Biochemist: The target is the pentacotripeptide-repeat region of a PRORP domain-containing protein from Brassicaceae.

Target sequence: MHWSYSRICKRVKWNSIFTYNIIIEGLCKAGKVEDAWKIFCSLDLKGVKPDVITYTTMISGLCKKGLKEEAIALFRKMKEDGPLPDSGTYNTLIRRYLRDGDRAVSAELINEMKSFGFAADASTFGLVTHMLSDGRLNKSFLDMLS

Starting antibody Fv, numbered sequentially along each chain: VH: QVQLQESGPGLVKPSETLSLTCTVSGFSNFFSFYHWVRQAPGKGLEWLGVIIGDDLSQYNTPFTSRLTISVDTSKNQFSLKLSSVTAADTAVYYCARESLPSPPHWGQGTLVTVSS VL: EIVLTQSPDFQSVTPKEKVTITCRASQSVGRRLHWYQQKPDQSPKLLIKHASTLVSGIPSRFSGSGSGTDFTLTINSLEAEDAATYYCQQSYGGIYTFGQGTKLEIK

The two are predicted to dock like this:
Amino acid sequence: MHWSYSRICKRVKWNSIFTYNIIIEGLCKAGKVEDAWKIFCSLDLKGVKPDVITYTTMISGLCKKGLKEEAIALFRKMKEDGPLPDSGTYNTLIRRYLRDGDRAVSAELINEMKSFGFAADASTFGLVTHMLSDGRLNKSFLDMLS
Amino acid sequence: QVQLQESGPGLVKPSETLSLTCTVSGFSNFFSFYHWVRQAPGKGLEWLGVIIGDDLSQYNTPFTSRLTISVDTSKNQFSLKLSSVTAADTAVYYCARESLPSPPHWGQGTLVTVSS
Amino acid sequence: EIVLTQSPDFQSVTPKEKVTITCRASQSVGRRLHWYQQKPDQSPKLLIKHASTLVSGIPSRFSGSGSGTDFTLTINSLEAEDAATYYCQQSYGGIYTFGQGTKLEIK
């Protein structure tokens, strides 16, 4: 009876989208967003199709660096030529625009998210609640999320 | 309003290096793909290559041994060098910027003639 | 290399007629197929991106369809200003290629 050694999981592929998603996330967490972007762009050159995780990870990295125009541009590319955005994609963008004070864009994103049946996640509710308590938002934003 | 302008010699001698520069208003090596495309007189469009950032490039297969695309971010420029040219390299050369989600923007093109 | 083959090479067309130009790819490019218009002594101009998406500012008489290997550009009611050479272009597979072009002339 031997445990752990007989359960070695086989990796899918070293050059698969799974591997690239890990690398992109690591670079984004290290603050190396330009390097992450270069790898994201190289996927097209290699014929590797980015998935929802690839796009959302890259969008999140851009948002954390305050590059919201770039993040929304990538989101629009995702809608045109990539996988369908999911709840995580929308919530990531909404939080960035809320933090930047862009209430009109935030409201548009919230309405679009809701039209696909997605809801604000706990982080988005928390941000809205915090911004209500410090006066940056009014109650109408909380009502919009419900 | 992105503007691209090709510049460089209009005449190059055979066996020498063709060298062109594209100056870009609002240059960014972060989100933009910068391309070179050429068109021989009376012929179709031929993609030469692309650069992203200052060092990630891809060249069309016939050009991999002769073509270099490079960036000078301090001048908002990217450049084409094509070595060992012949008369077959006579063409109008276009630079172009592909930026998501914007439509690609093209320079006006510059004719380069390879002749003794 | 992904080869794009357009048909026809040339077409002489009466104004107000419907024009159809086809592009066949040597392997699937999904929806990463784009259409350009080029008039004499001008830079190429993007008309249609991602097989069927009309670029802002392009007249609605232009449309695109297809996916995979077979694509079509349609001009519904040709205008005199549409006399040009049309190119398909693929952005799949790491090396971009253009079709050989289709020249439209007015009768």

All structures and binding effects here are computed predictions, not measurements.

What does VH F30T + VH L100I + VL R32L do?

Structural biologist: It makes a much poorer predicted binder, so the starting design remains our reference. Originally, VH Phe30 lies against target Glu34, Trp37, Leu62 and Leu67, VH Leu100 meets target Lys77, and VL Arg32 forms salt bridges with target Asp44 and Asp81. The candidate cannot be placed reliably, but losing the ring and the charge may both hurt.

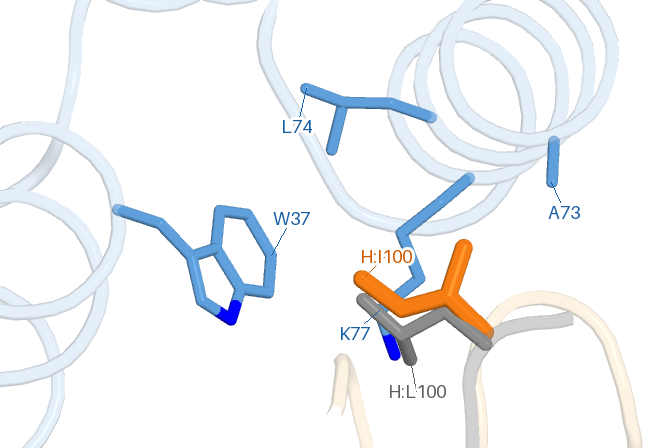
VH L100I near target Trp37, Ala73, Leu74 and Lys77, with the old side chain gray, the new orange and the target blue. In every panel, a dashed line is a polar contact in that particular model; the text goes by what most predictions agree on, which may be fewer bonds.

Biochemist: And VH F31N + VH I52M + VL G93Y?

Structural biologist: Also a much poorer predicted binder, with no dependable pose. VH Phe31 normally covers target Trp37, Leu62 and Glu70, a largely hydrophobic patch that probably suits asparagine badly. The other replaced residues only graze the target, though their replacements could contribute.

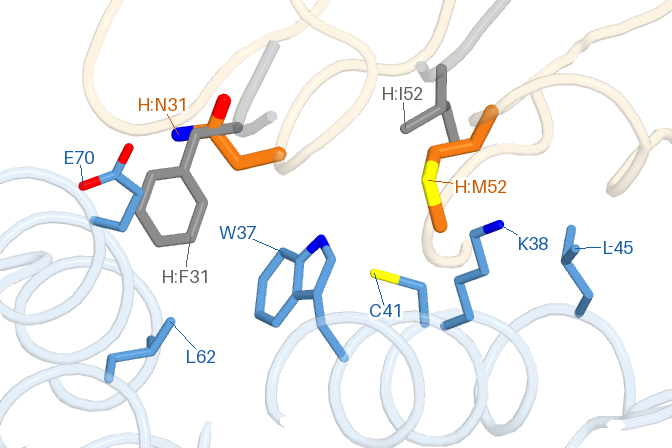
VH F31N + VH I52M near target Trp37, Cys41, Leu45 and Leu62.

Biochemist: What about VH F33W + VH I52V?

Structural biologist: This is a much better predicted binder and becomes the reference. VH Trp33 keeps phenylalanine's contact with target Cys41 and also reaches target Leu45. VH Val52 settles against that cysteine, which isoleucine only brushed, and VH Leu56 joins in. A larger ring beside a smaller neighbor may fit this helix more snugly.

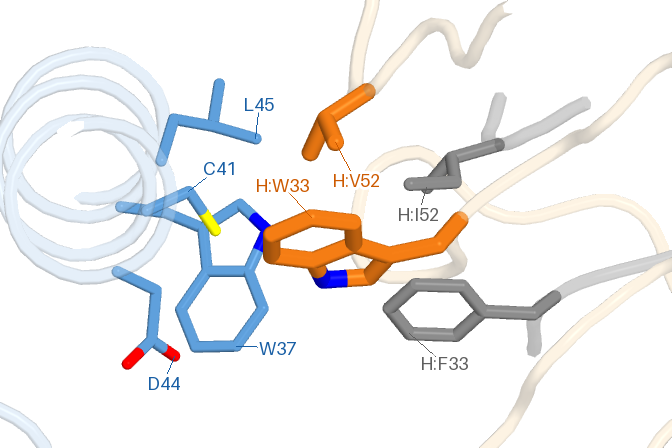
VH F33W + VH I52V near target Trp37, Cys41, Asp44 and Leu45.

Biochemist: How does VH F30T + VH P101A fare?

Structural biologist: It is a poorer predicted binder. VH Thr30 retains target Glu34 but gives up the ring's contacts with target Trp37 and Lys38. VH Ala101 meets target Glu69 instead of Ala73 and Arg76. Packing also thins elsewhere, suggesting that the smaller side chains support the interface less well.

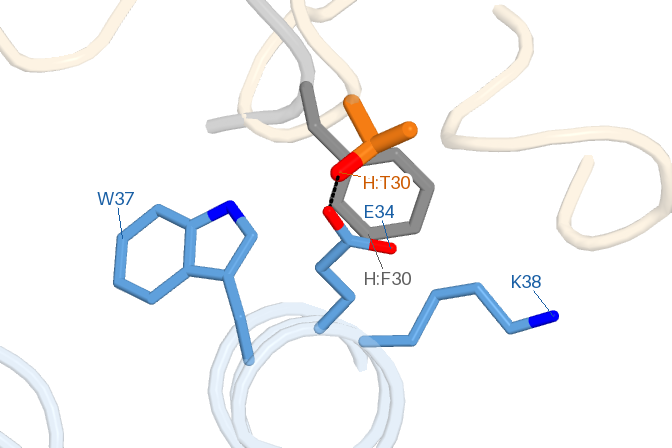
VH F30T near target Glu34, Trp37 and Lys38.

Biochemist: And VH Y59T + VL H50N?

Structural biologist: A poorer predicted binder again. VH position 59 makes no lasting contact either way, and VL Asn50 rests against target Asp81 as histidine did. The cost may be indirect: VH Leu56 loses its packing with target Cys41, as does VL Arg32 with target Asp81.

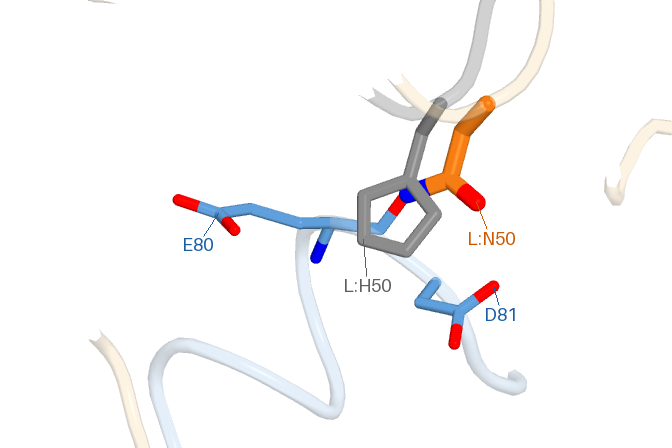
VL H50N near target Glu80 and Asp81.

Biochemist: What comes of VH G53A + VH Q58K + VH P101T?

Structural biologist: A better predicted binder, which becomes the reference. VH Ala53 adds a methyl group against target Lys38, where glycine had no stable contact. VH Lys58 preserves glutamine's contact with target Leu45, while VH Thr101 only skims target Glu69 and Ala73, a looser fit than proline's. The methyl may help, but neighboring contacts shift too, and no replacement is isolated.

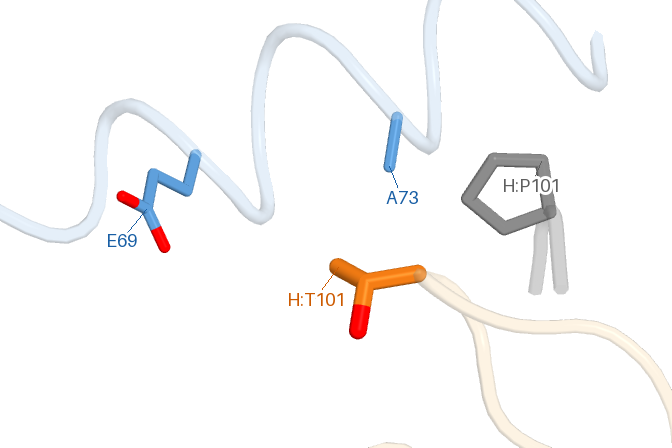
VH P101T near target Glu69 and Ala73, with the old binder laid onto the new pose.

Biochemist: How about VH F30K + VH L56H + VH T101R?

Structural biologist: That candidate is a poorer predicted binder, despite new salt bridges from VH Lys30 to target Glu34 and VH Arg101 to target Glu70. VH His56 hydrogen-bonds to the backbone of target Lys38 but loses leucine's contacts with target Cys41 and Leu45. Exposed polar pairings may not repay the lost hydrophobic packing.

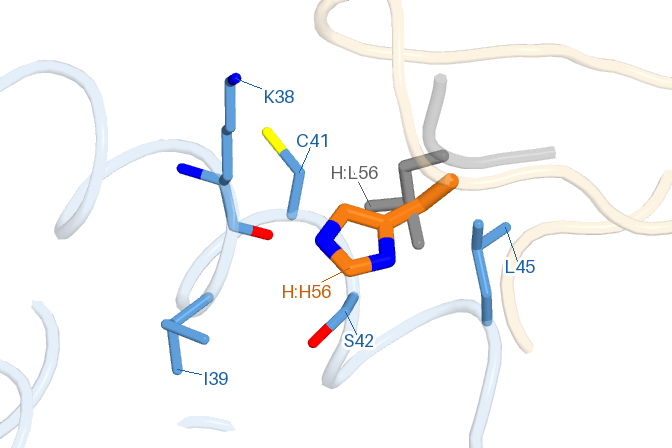
VH L56H near target Lys38, Cys41, Ser42 and Leu45.

Biochemist: And VH F30H + VH L100N + VL H50K?

Structural biologist: The result is a much poorer predicted binder. VH Leu100 spans target Trp37, Glu70, Ala73 and Leu74, whereas asparagine keeps only the alanine. VH His30 still touches target Glu34, and VL Lys50 trades a hydrogen bond to target Asp81 for a salt bridge with target Glu80. I suspect the lost leucine packing most.

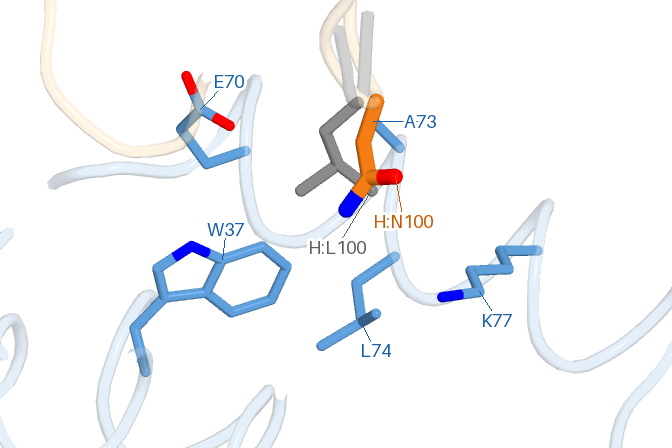
VH L100N near target Trp37, Glu70, Ala73 and Leu74.

Biochemist: What does VH F31I + VH L100W give?

Structural biologist: A much poorer predicted binder, whose position is uncertain. In the reference, VH Phe31 and Leu100 both lean on target Trp37. The replacements are hydrophobic too, so shape probably matters here.

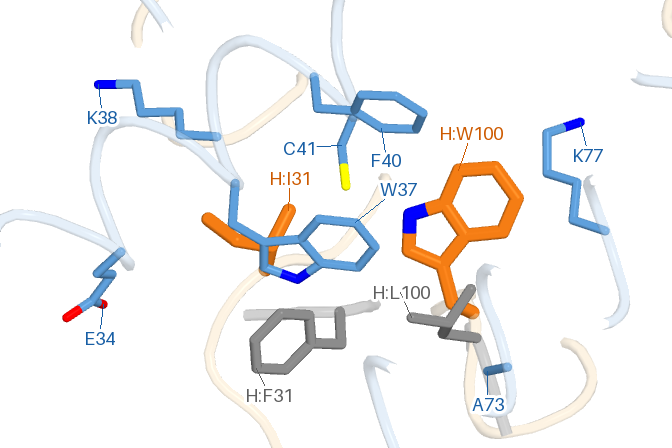
VH F31I + VH L100W near target Trp37, Phe40, Ala73 and Lys77.

Biochemist: And VH S28I + VL G93S?

Structural biologist: This one is a better predicted binder and takes over as the reference. Neither new residue holds a target contact, and of the originals only VL Gly93 grazed the surface. Elsewhere, VH Phe30 gains a backbone hydrogen bond to target Trp37 and packing with target Lys38, and VH Thr101 settles onto target Ala73. The benefit looks indirect.

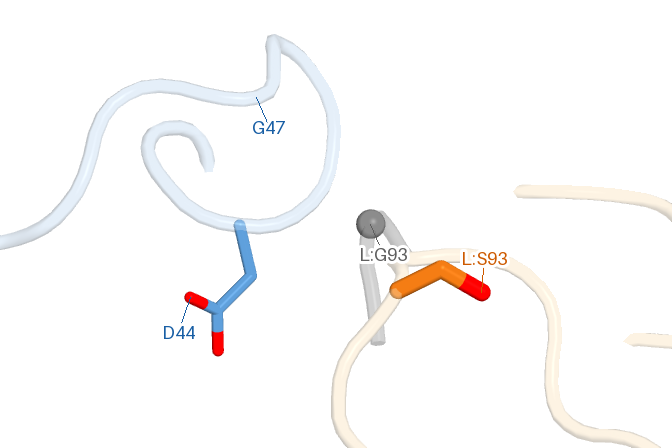
VL G93S near target Asp44 and Gly47.

Biochemist: What about VH D54Y + VL S52T?

Structural biologist: Predicted binding is essentially unchanged, so the reference stays. Neither position consistently touches the target, before or after.

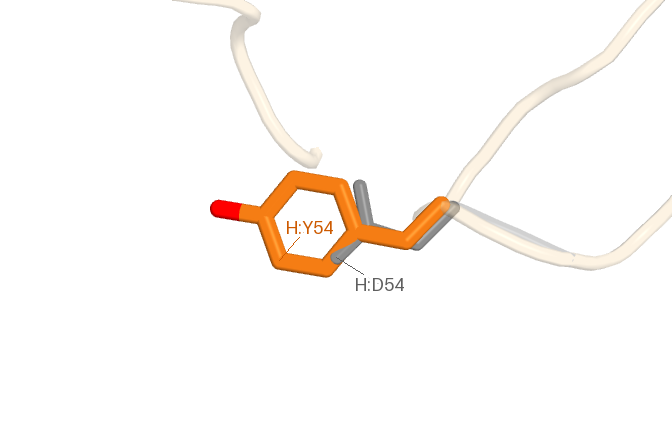
VH D54Y, with no target residue close enough to draw.

Biochemist: And VH N29D + VH P104V?

Structural biologist: It is a comparable predicted binder and is not carried forward. Neither position engages the target, and VH Thr101 slips off target Ala73 without evident cost.

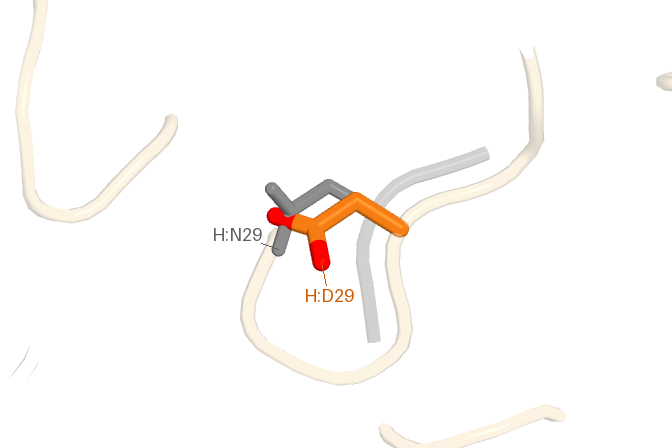
VH N29D, with no target residue near enough to show.

Biochemist: How does VH F30D + VL R32N do?

Structural biologist: It is a much poorer predicted binder. VH Asp30 keeps the backbone hydrogen bond but loses packing with target Trp37 and Lys38, and puts a negative charge beside target Glu34. VL Asn32 cannot make arginine's salt bridges to target Asp44 and Asp81, and VL Lys49 loses its bridge to target Glu80. Both replacements seem ill suited to their acidic surroundings.

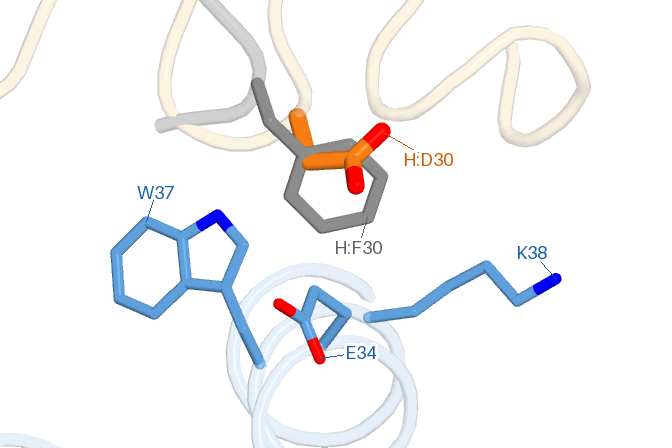
VH F30D near target Glu34, Trp37 and Lys38.

Biochemist: What happens with VH W33F + VH L100W?

Structural biologist: We get a poorer predicted binder. VH Phe33 still meets target Trp37 and Cys41, but VH Trp100 loses leucine's contacts with target Leu74 and Lys77, and VH Phe30 loses its backbone hydrogen bond. Tryptophan may be too bulky for the leucine's site.

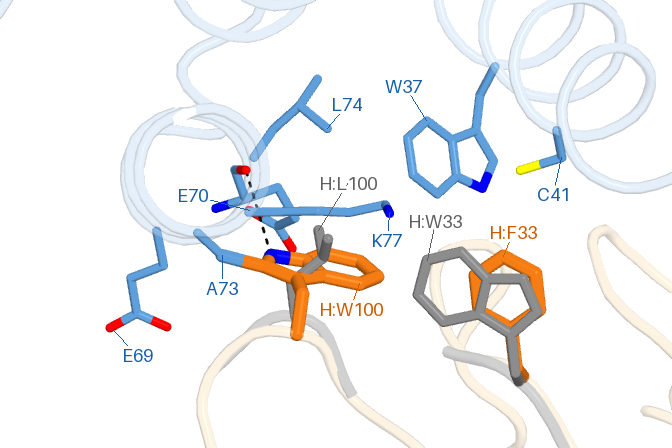
VH W33F + VH L100W near target Trp37, Cys41, Ala73 and Leu74.

Biochemist: And VH F31G + VH L100I?

Structural biologist: That is a poorer predicted binder too. VH Ile100 keeps leucine's contacts and adds target Phe40. VH Gly31, however, abandons target Leu62, Leu67 and Glu70 and scarcely reaches target Trp37. The missing ring is the likelier cause, though VH Asp55 also loses its salt bridge to target Lys38.

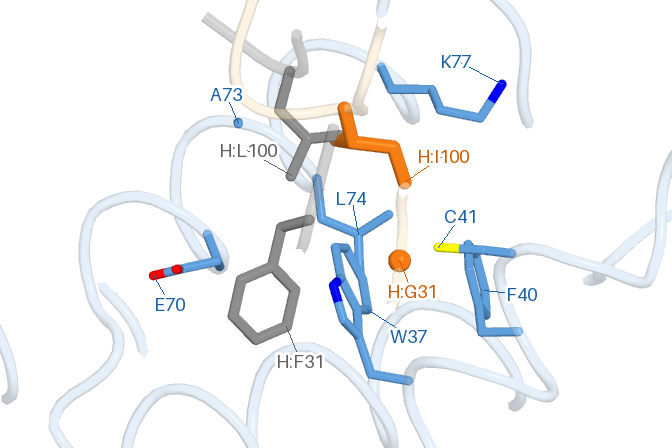
VH F31G + VH L100I near target Trp37, Phe40, Glu70 and Leu74.

Biochemist: Which design is best overall?

Structural biologist: The one carrying VH S28I + VH F33W + VH I52V + VH G53A + VH Q58K + VH P101T + VL G93S. It is a much better predicted binder than the start, with a confidently modelled interface.

Its sequence: VH: QVQLQESGPGLVKPSETLSLTCTVSGFINFFSWYHWVRQAPGKGLEWLGVIVADDLSKYNTPFTSRLTISVDTSKNQFSLKLSSVTAADTAVYYCARESLTSPPHWGQGTLVTVSS VL: EIVLTQSPDFQSVTPKEKVTITCRASQSVGRRLHWYQQKPDQSPKLLIKHASTLVSGIPSRFSGSGSGTDFTLTINSLEAEDAATYYCQQSYSGIYTFGQGTKLEIK

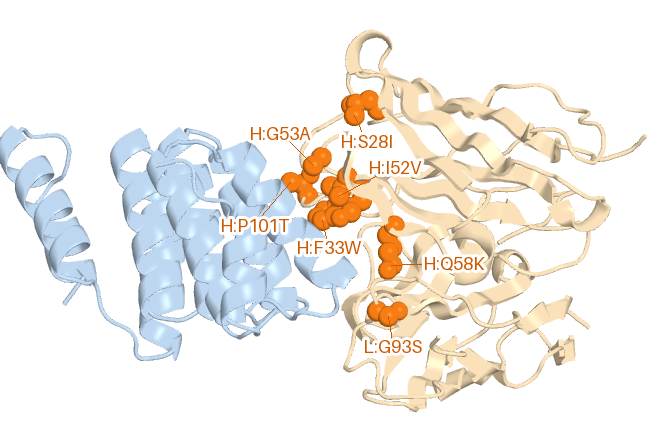
The final complex, with the target pale blue, the binder pale orange and side chains that differ from the start as orange spheres.

Biochemist: So what does this target want from a binder?

Structural biologist: The predictions favor well-fitted hydrophobic side chains around target Trp37: phenylalanines at VH 30 and 31, and a leucine-sized residue at VH 100. Along target Lys38, Cys41 and Leu45, they favor VH Trp33 and Leu56 with compact VH Val52 and Ala53. They also favor complementary charge, with VH Asp55 facing target Lys38, and VL Arg32 and Lys49, supported by VL His50, facing target Asp44, Glu80 and Asp81.

Because the replacements come in groups, these individual preferences are inferences. The predictions argue against removing the rings at VH 30 and 31, making VH 56 or 100 polar, putting tryptophan at VH 100, placing an acid beside target Glu34, or removing the charge of VL Arg32.